ARHGAP6, or Rho GTPase-activating protein 6, is a human protein that helps switch off Rho signalling. The site bound by this antibody Fv spanned several helices and neighbouring loops, mixing lysines and arginines with small hydrophobic patches.

Target sequence: LSLNPIYRQVPRLVDSCCQHLEKHGLQTVGIFRVGSSKKRVRQLREEFDRGIDVSLEEEHSVHDVAALLKEFLRDMPDPLLTRELYTAFINTLLLEPEEQLGTLQLLIYLLPPCNCDTLHRLLQFLSIVARHADDNISKDGQEVTGNKMTSLNLATIFGPNLLHKQKSSDKEFSVQSSARAEESTAIIAVVQKMIENYEALF

Starting Fv: VH: EVQLVQSGAEVKKPGESLKISCKGSGYSFTNYWIGWVRQMPGKGLEWMGIIYPGDSYTRYSPSFQGQVTISADKSISTAYLQWSSLKASDTAMYYCARTPYDEYSSYYFDYWGQGTLVTVSS VL: QSVLTQPPSVSGAPGQRVTISCTGSSSNIGAGYDVHWYQQLPGTAPKLLIYGNSNRPSGVPDRFSGSKSGTSASLAITGLQSEDEADYYCQSYDDSLSAYVFGGGTKLTVL

Folding the sequences together gives this model.
Amino acid sequence: LSLNPIYRQVPRLVDSCCQHLEKHGLQTVGIFRVGSSKKRVRQLREEFDRGIDVSLEEEHSVHDVAALLKEFLRDMPDPLLTRELYTAFINTLLLEPEEQLGTLQLLIYLLPPCNCDTLHRLLQFLSIVARHADDNISKDGQEVTGNKMTSLNLATIFGPNLLHKQKSSDKEFSVQSSARAEESTAIIAVVQKMIENYEALF
Amino acid sequence: EVQLVQSGAEVKKPGESLKISCKGSGYSFTNYWIGWVRQMPGKGLEWMGIIYPGDSYTRYSPSFQGQVTISADKSISTAYLQWSSLKASDTAMYYCARTPYDEYSSYYFDYWGQGTLVTVSS
Amino acid sequence: QSVLTQPPSVSGAPGQRVTISCTGSSSNIGAGYDVHWYQQLPGTAPKLLIYGNSNRPSGVPDRFSGSKSGTSASLAITGLQSEDEADYYCQSYDDSLSAYVFGGGTKLTVL
Repeated sequence: LSLNPIYRQVPRLVDSCCQHLEKHGLQTVGIFRVGSSKKRVRQLREEFDRGIDVSLEEEHSVHDVAALLKEFLRDMPDPLLTRELYTAFINTLLLEPEEQLGTLQLLIYLLPPCNCDTLHRLLQFLSIVARHADDNISKDGQEVTGNKMTSLNLATIFGPNLLHKQKSSDKEFSVQSSARAEESTAIIAVVQKMIENYEALF
Repeated sequence: EVQLVQSGAEVKKPGESLKISCKGSGYSFTNYWIGWVRQMPGKGLEWMGIIYPGDSYTRYSPSFQGQVTISADKSISTAYLQWSSLKASDTAMYYCARTPYDEYSSYYFDYWGQGTLVTVSS
Repeated sequence: QSVLTQPPSVSGAPGQRVTISCTGSSSNIGAGYDVHWYQQLPGTAPKLLIYGNSNRPSGVPDRFSGSKSGTSASLAITGLQSEDEADYYCQSYDDSLSAYVFGGGTKLTVL
């Protein structure tokens, strides 16, 4: 795949959220699955929308930043993986296992450049989060609590936000479990494969 | 119709183990959270923890961390609450309840099981 | 002591209006988290009454209403009926505990 590192077209909100969470959220149990403050998230979103140079700092809750990232991806007019390619992404699961990864690479190449760069940044971040899921022992011998968010857990959360046929309304999304409960297995599997194979896809 | 059916009442002695169940039906079990709530006799509701059966992600209230185990078997649409060693103070009614996902609000419980009364006495 | 404070009891005559308060803090309701309400009739499991501060699930009469302001929330019941006699609980999320929190409950007596 062709990479264009000179002109990274990643929305500042996405890059800022990922940077903040990489710095402060990798050891946060249940990151992306703990409730956030709608009020604070709305305020942060408005600051980014005004084009002000927003600096996410230690005092910004990792759960609010996580919610902001999810909201941004959900609210995109076209999902990050695009409605045009929805069926193609889903149907990669019907291919032989050895063909699936190569086909995902081609589909990613077909994305608009901004979408491809954004997906690259997001999957890099999600792969890092997944690598910190399990409890571990540091080189200094101290216990390090994992965040408990596996690649499957992350795909479960992000899949529907990245790949869907219709934009969810705010009302439908607020009760999304009932509106979207039955469609998601294929979407989750595709996104899980992307997270787990991030380096091979880019 | 959404239903959560819990296992029957239990009478146990201190030190015994116990696993109670909550079977969901009428909806996609793996796409909704199941929470557990304790109600001690004559007292209010206490959140114990929550599980997403679709990927087994589990969280506990600080008050219950290490005291109980929450699990699920998605092949039979059943969530569980488990003690390795019961105490008399575990005597209570235990409810399971379903939670839709809502990334801005704390989870709310839209359907509840009938409750399982656990009595722990010597 | 409960993180969310409710009066232990309230009472009203049939047809009257009663309100039940739910007082939190800056780490829960004041942080912008929604408040939900549950009704527990005697001898039964709780039932969702209000979610997202003011939304009624299907089947809940419009004489039940919820509101939230600052660090507090309120459940209002108008046209009080004898079948409203129950325990009522508020619920929210608390940042400092990283947990769901329930109020202590309010027993409503219909006179």

All structures and binding outcomes here are computed predictions, with no experimental measurements behind them. Antibody residues carry H: or L: for the heavy or light chain and are numbered sequentially along each; target residues have no prefix. Each mutant was built on, and compared with, the best design so far, called the template.

## Mutant 1: H:D102Q + H:Y104R

With H:D102Q + H:Y104R, engagement with the target was predicted to be greatly impaired. In CDR-H3, H:Tyr104 had rested against Lys38, Val41 and Glu71 and hydrogen-bonded to Glu71 and Arg74, while H:Asp102 had no stable partner. The mutant could not be placed reliably on the target. Arginine may have suited these basic surroundings poorly, but the pair did not isolate that effect.

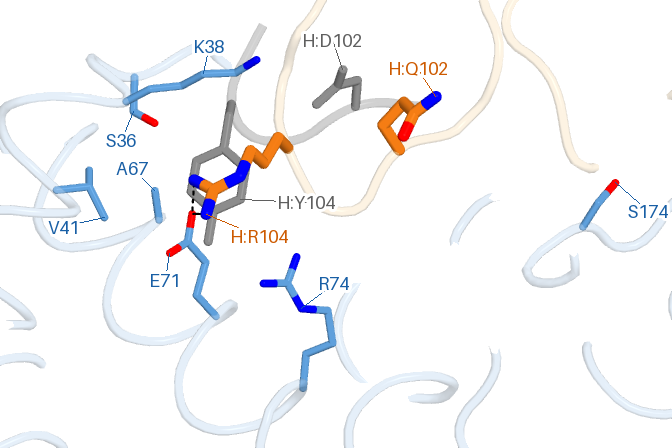
H:Y104R and H:D102Q near Lys38, Glu71 and Arg74, with old side chains gray, new ones orange and target residues blue. Only one of the repeated predictions is pictured each time, with dashes for its possible hydrogen bonds; only those that persist from model to model count as bonds in the text.

## Mutant 2: H:S56D + H:P100S + H:Y108W

The computed effect of H:S56D + H:P100S + H:Y108W on binding was strongly favorable, and this became the template. None of these positions held a lasting target contact before or after, so direct contacts did not explain the gain. Nearby, H:Asp102 gained a salt bridge to Lys38 and H:Ser105 met Val34, although H:Tyr104 lost its bond to Arg74. CDR-H3 may have settled differently.

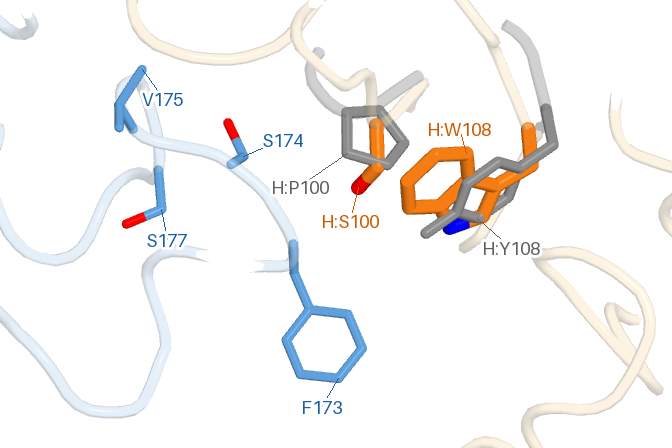
H:P100S and H:Y108W with target residues Phe173, Ser174, Val175 and Ser177.

## Mutant 3: H:Y52E + H:E103V + L:D34Y

In the model, H:Y52E + H:E103V + L:D34Y left the antibody binding far less tightly. H:Val103 and L:Tyr34 still touched Arg74 and Lys38, respectively, but gave up their salt bridges. In CDR-H2, H:Glu52 traded packing against Thr156 for bonds to Arg33 and Asn153, which H:Asp55 lost. The new acid apparently displaced an existing one.

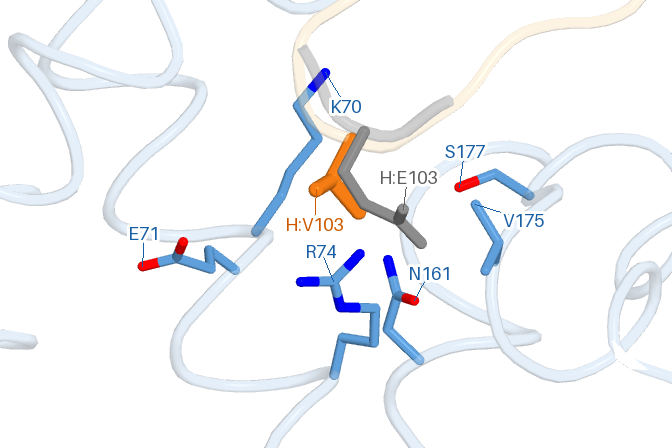
H:E103V beside Lys70, Glu71 and Arg74.

## Mutant 4: H:N31T + H:S105E + L:S98Y

With H:N31T + H:S105E + L:S98Y, engagement was expected to be preserved, and the template stayed. H:Ser105 had touched only Val34; glutamate lay along Phe32, Arg33 and Val34 and formed a salt bridge with Lys70. L:Tyr98 newly reached Val34 and the Val29 backbone, and H:Thr31 added Glu182 to its Ala181 contact. Losses elsewhere, including the bond from H:Tyr107 to the Arg33 backbone, may have offset these gains.

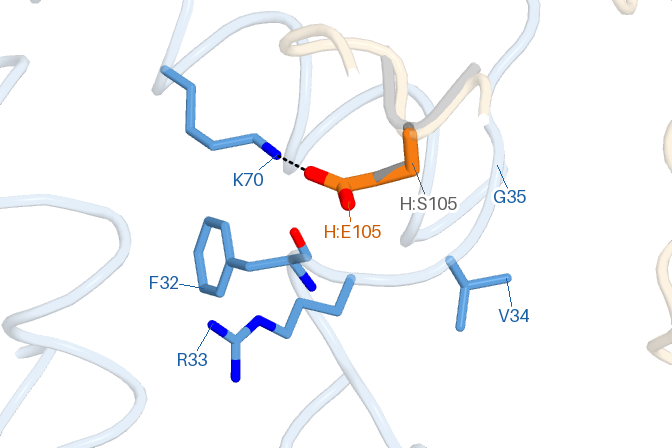
H:S105E with Phe32, Arg33, Val34 and Lys70.

## Mutant 5: H:D56S + H:Y101W + H:S105E

The predicted effect of H:D56S + H:Y101W + H:S105E was neutral, so none was kept. Where tyrosine had only grazed the target, H:Trp101 lay against Ser177, Ser178 and Ala181. H:Glu105 again paired with Lys70, and H:Ser56 stayed out of contact. However, H:Asp102 lost its bridge to Lys38, so the interface seemed to have exchanged some interactions for others.

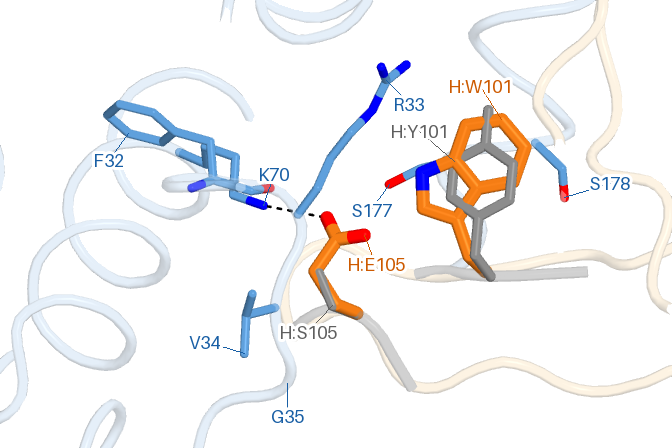
H:S105E and H:Y101W with Val34, Lys70, Ser177 and Ser178.

## Mutant 6: H:N31M + H:Y107W + L:D34Y

H:N31M + H:Y107W + L:D34Y left the modelled binding much weaker. H:Met31 lost Ala181, H:Trp107 lacked the tyrosine's hydrogen bond to the Arg33 backbone, and L:Tyr34 merely brushed Lys38 as the antibody shifted. Both mutants carrying L:D34Y had now fared badly, suggesting that its lost salt bridge mattered, though it was never tested alone.

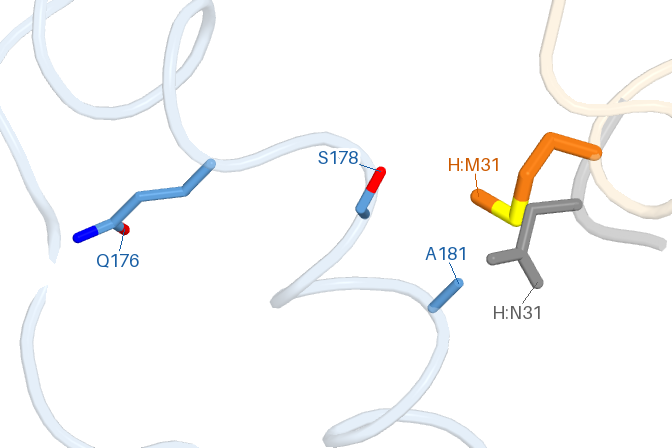
H:N31M near Gln176, Ser178 and Ala181.

## Mutant 7: H:E103Q + H:S105E + L:S98Y

With H:E103Q + H:S105E + L:S98Y, predicted engagement was enhanced, giving a new template. H:Gln103 replaced the salt bridge to Arg74 with hydrogen bonds to both Glu71 and Arg74. H:Glu105 bridged to Lys70, and L:Tyr98 leaned on Val34.

The latter two mutations had also appeared in neutral mutant 4, which pointed toward glutamine, although H:31 differed too. An uncharged amide plausibly sat more comfortably than an acid beside Glu71.

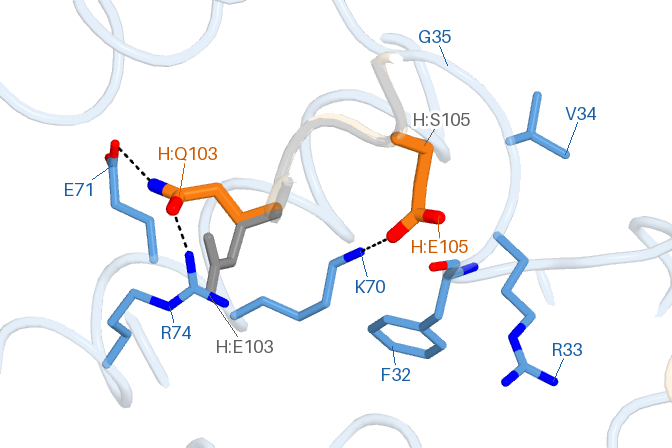
H:E103Q and H:S105E with Val34, Lys70, Glu71 and Arg74.

## Mutant 8: H:Q103T + H:S106H

The computed effect of H:Q103T + H:S106H was severely detrimental. Threonine kept some contact with Glu71 and Arg74, but lost the backbone hydrogen bonds to Lys70 and Ser177, the bond to Glu71 and the packing against Arg74. H:His106 reached the Ser36 backbone, where serine had made no steady contact. Threonine may simply have been too short.

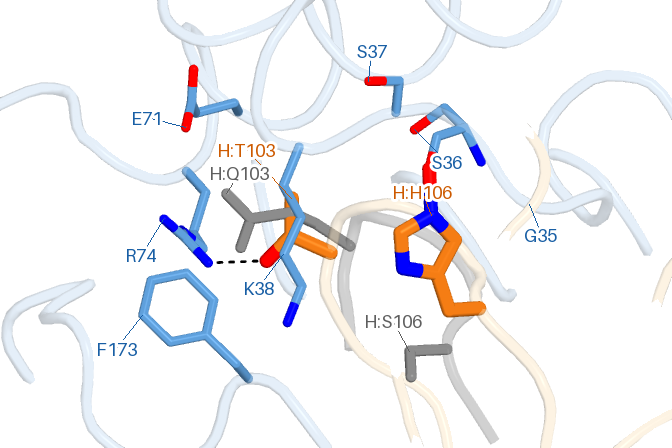
H:Q103T and H:S106H with Ser36, Lys38, Glu71 and Arg74.

## Mutant 9: H:N31Y + H:W33Q + H:Y101N + H:D102N

By prediction, H:N31Y + H:W33Q + H:Y101N + H:D102N left the antibody bound far more loosely. Removing the rings of H:Trp33 and H:Tyr101 cost their packing against Arg33 and against Ser177 and Ser178, respectively. H:Tyr31 found Gln176, Arg180 and Ser184 as the antibody moved, while H:Asn102 remained marginal. Lost aromatic support was a plausible cause, but no single mutation could be blamed.

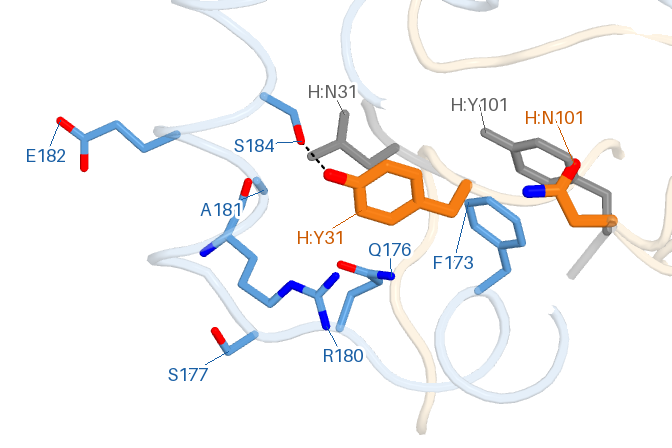
H:N31Y and H:Y101N with Gln176, Ser177, Arg180 and Ser184.

## Mutant 10: H:Q103M + H:S106H

With H:Q103M + H:S106H, modelled engagement was preserved, leaving the template unchanged. Methionine gave up glutamine's side-chain hydrogen bonds but kept the packing against Glu71 and Arg74 and the backbone bond to Lys70. H:His106 engaged Ser36 and Lys38. Only H:103 differed from mutant 8, implicating threonine in that decline and suggesting that reach mattered more than polarity.

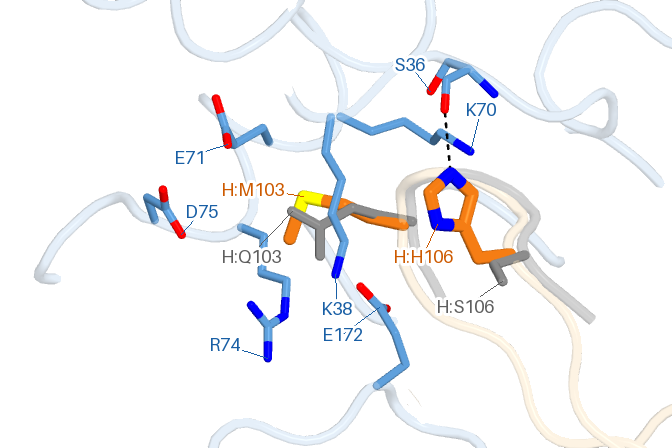
H:Q103M and H:S106H with Ser36, Lys38, Lys70, Glu71 and Arg74.

## Mutant 11: H:N31D + H:D56S + H:Q103I + H:S106H

The predicted effect of H:N31D + H:D56S + H:Q103I + H:S106H was slightly favorable, and all four entered the template. Isoleucine lost glutamine's polar side-chain bonds but nestled against Lys70, Glu71 and Arg74, presumably along their hydrocarbon stems. H:His106 again met Ser36 and Lys38, and H:Asp102 regained its bridge to Lys38. H:Asp31 drew back from Ala181 and Glu182, while H:56 reverted to serine, still without a partner. The small gain could not be assigned to one mutation.

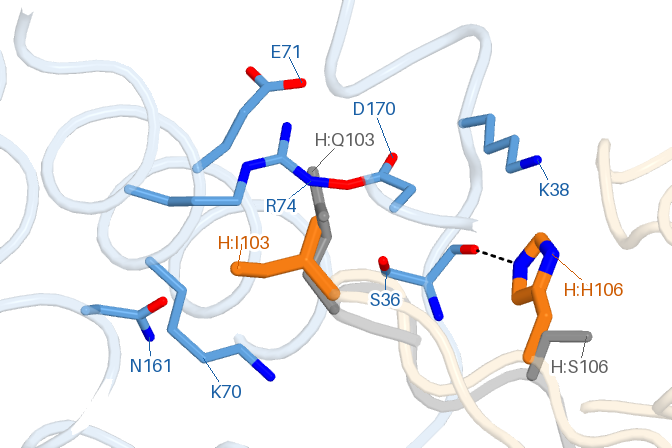
H:Q103I and H:S106H with Ser36, Lys38, Lys70, Glu71 and Arg74.

## Mutant 12: H:D31S

H:D31S was expected to leave the antibody binding about as tightly, and was not kept. Serine restored packing against Ala181 and Glu182, while the bridge from H:Asp102 to Lys38 disappeared. This CDR-H1 position appeared to tolerate either small residue.

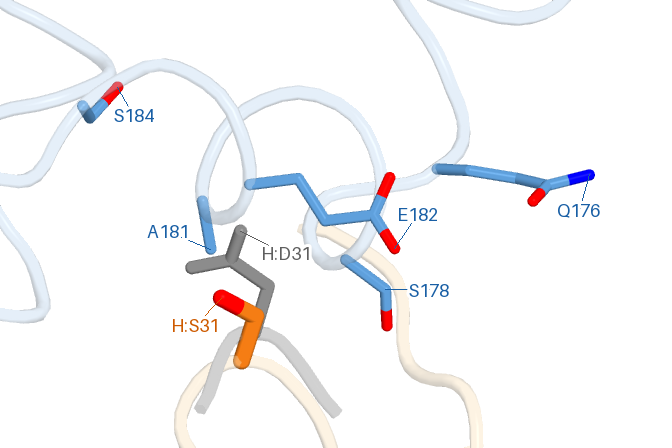
H:D31S near Ala181, Glu182 and Ser184.

## Mutant 13: H:Y104R

With H:Y104R alone, computed engagement was greatly impaired. Tyrosine had bonded to Ser36 through its backbone, fitted against Lys38, Val41 and Glu71, and hydrogen-bonded to Glu71. Arginine abandoned all of this, reaching Asp170 but bringing its positive charge close to Arg74. CDR-H2 also lost packing. Repulsion and the missing ring probably both hurt, and this mutation could have accounted for mutant 1.

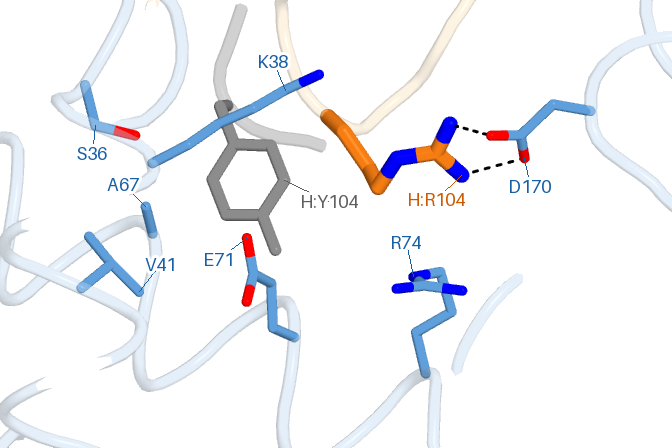
H:Y104R among Lys38, Val41, Glu71, Arg74 and Asp170.

## Mutant 14: H:D31T + H:Y32H + H:I103L

The modelled effect of H:D31T + H:Y32H + H:I103L was neutral, and the template stood. Leucine reproduced isoleucine's contacts and added Glu172. At previously marginal positions, H:Thr31 met Val175 and H:His32 met Gln176, but H:Tyr104 lost some contact with Ser36 and Glu71. Gains and losses apparently balanced.

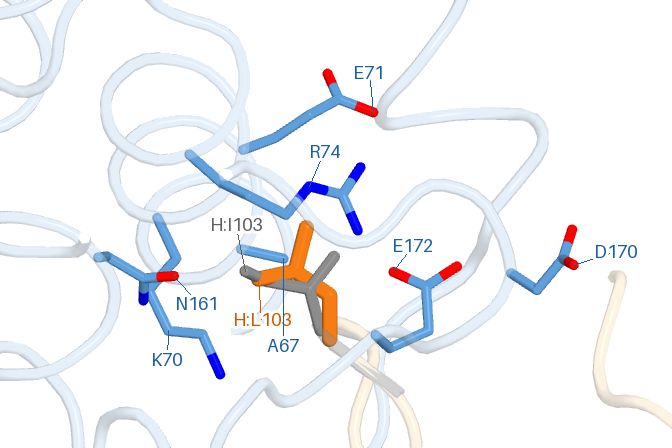
H:I103L beside Lys70, Glu71, Arg74 and Glu172.

## What the predictions favored

Mutant 11 was the best design, predicted to bind far better than the start, with a confidently modelled interface. It carried H:N31D + H:P100S + H:E103I + H:S105E + H:S106H + H:Y108W + L:S98Y.

Final Fv: VH: EVQLVQSGAEVKKPGESLKISCKGSGYSFTDYWIGWVRQMPGKGLEWMGIIYPGDSYTRYSPSFQGQVTISADKSISTAYLQWSSLKASDTAMYYCARTSYDIYEHYWFDYWGQGTLVTVSS VL: QSVLTQPPSVSGAPGQRVTISCTGSSSNIGAGYDVHWYQQLPGTAPKLLIYGNSNRPSGVPDRFSGSKSGTSASLAITGLQSEDEADYYCQSYDDSLYAYVFGGGTKLTVL

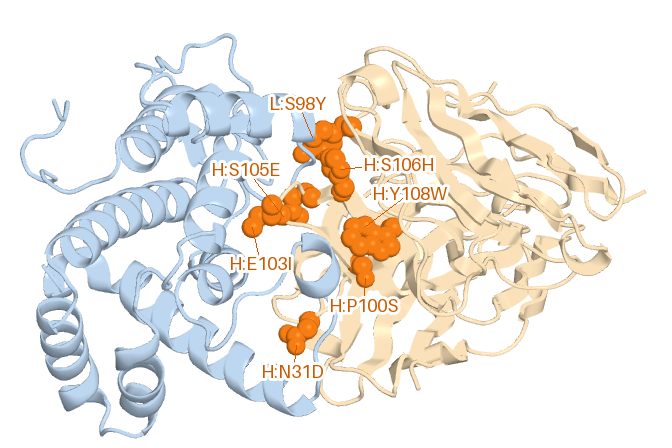
The final complex, with the target pale blue, the antibody pale orange and side chains changed from the start as orange spheres.

CDR-H3 carried the core of the interface. The predictions favored tyrosine at H:104, against Lys38, Val41 and Glu71, and an uncharged side chain with enough reach at H:103, where glutamine, methionine, isoleucine and leucine all served. H:Glu105, H:His106 and L:Tyr98 covered the stretch from Phe32 to Lys38, though their individual worth was not isolated. H:Ser100 and H:Trp108 arrived with a large gain and may have helped indirectly.

Around that core, the favored designs met positive charges with acids: H:Asp55 for Arg33, H:Glu105 for Lys70, and L:Asp34 and, less consistently, H:Asp102 for Lys38. The predictions argued most clearly against arginine at H:104 and threonine at H:103. More tentatively, they disfavored replacing L:Asp34 or the aromatic residues H:Trp33 and H:Tyr52, which rested against Arg33 and Thr156.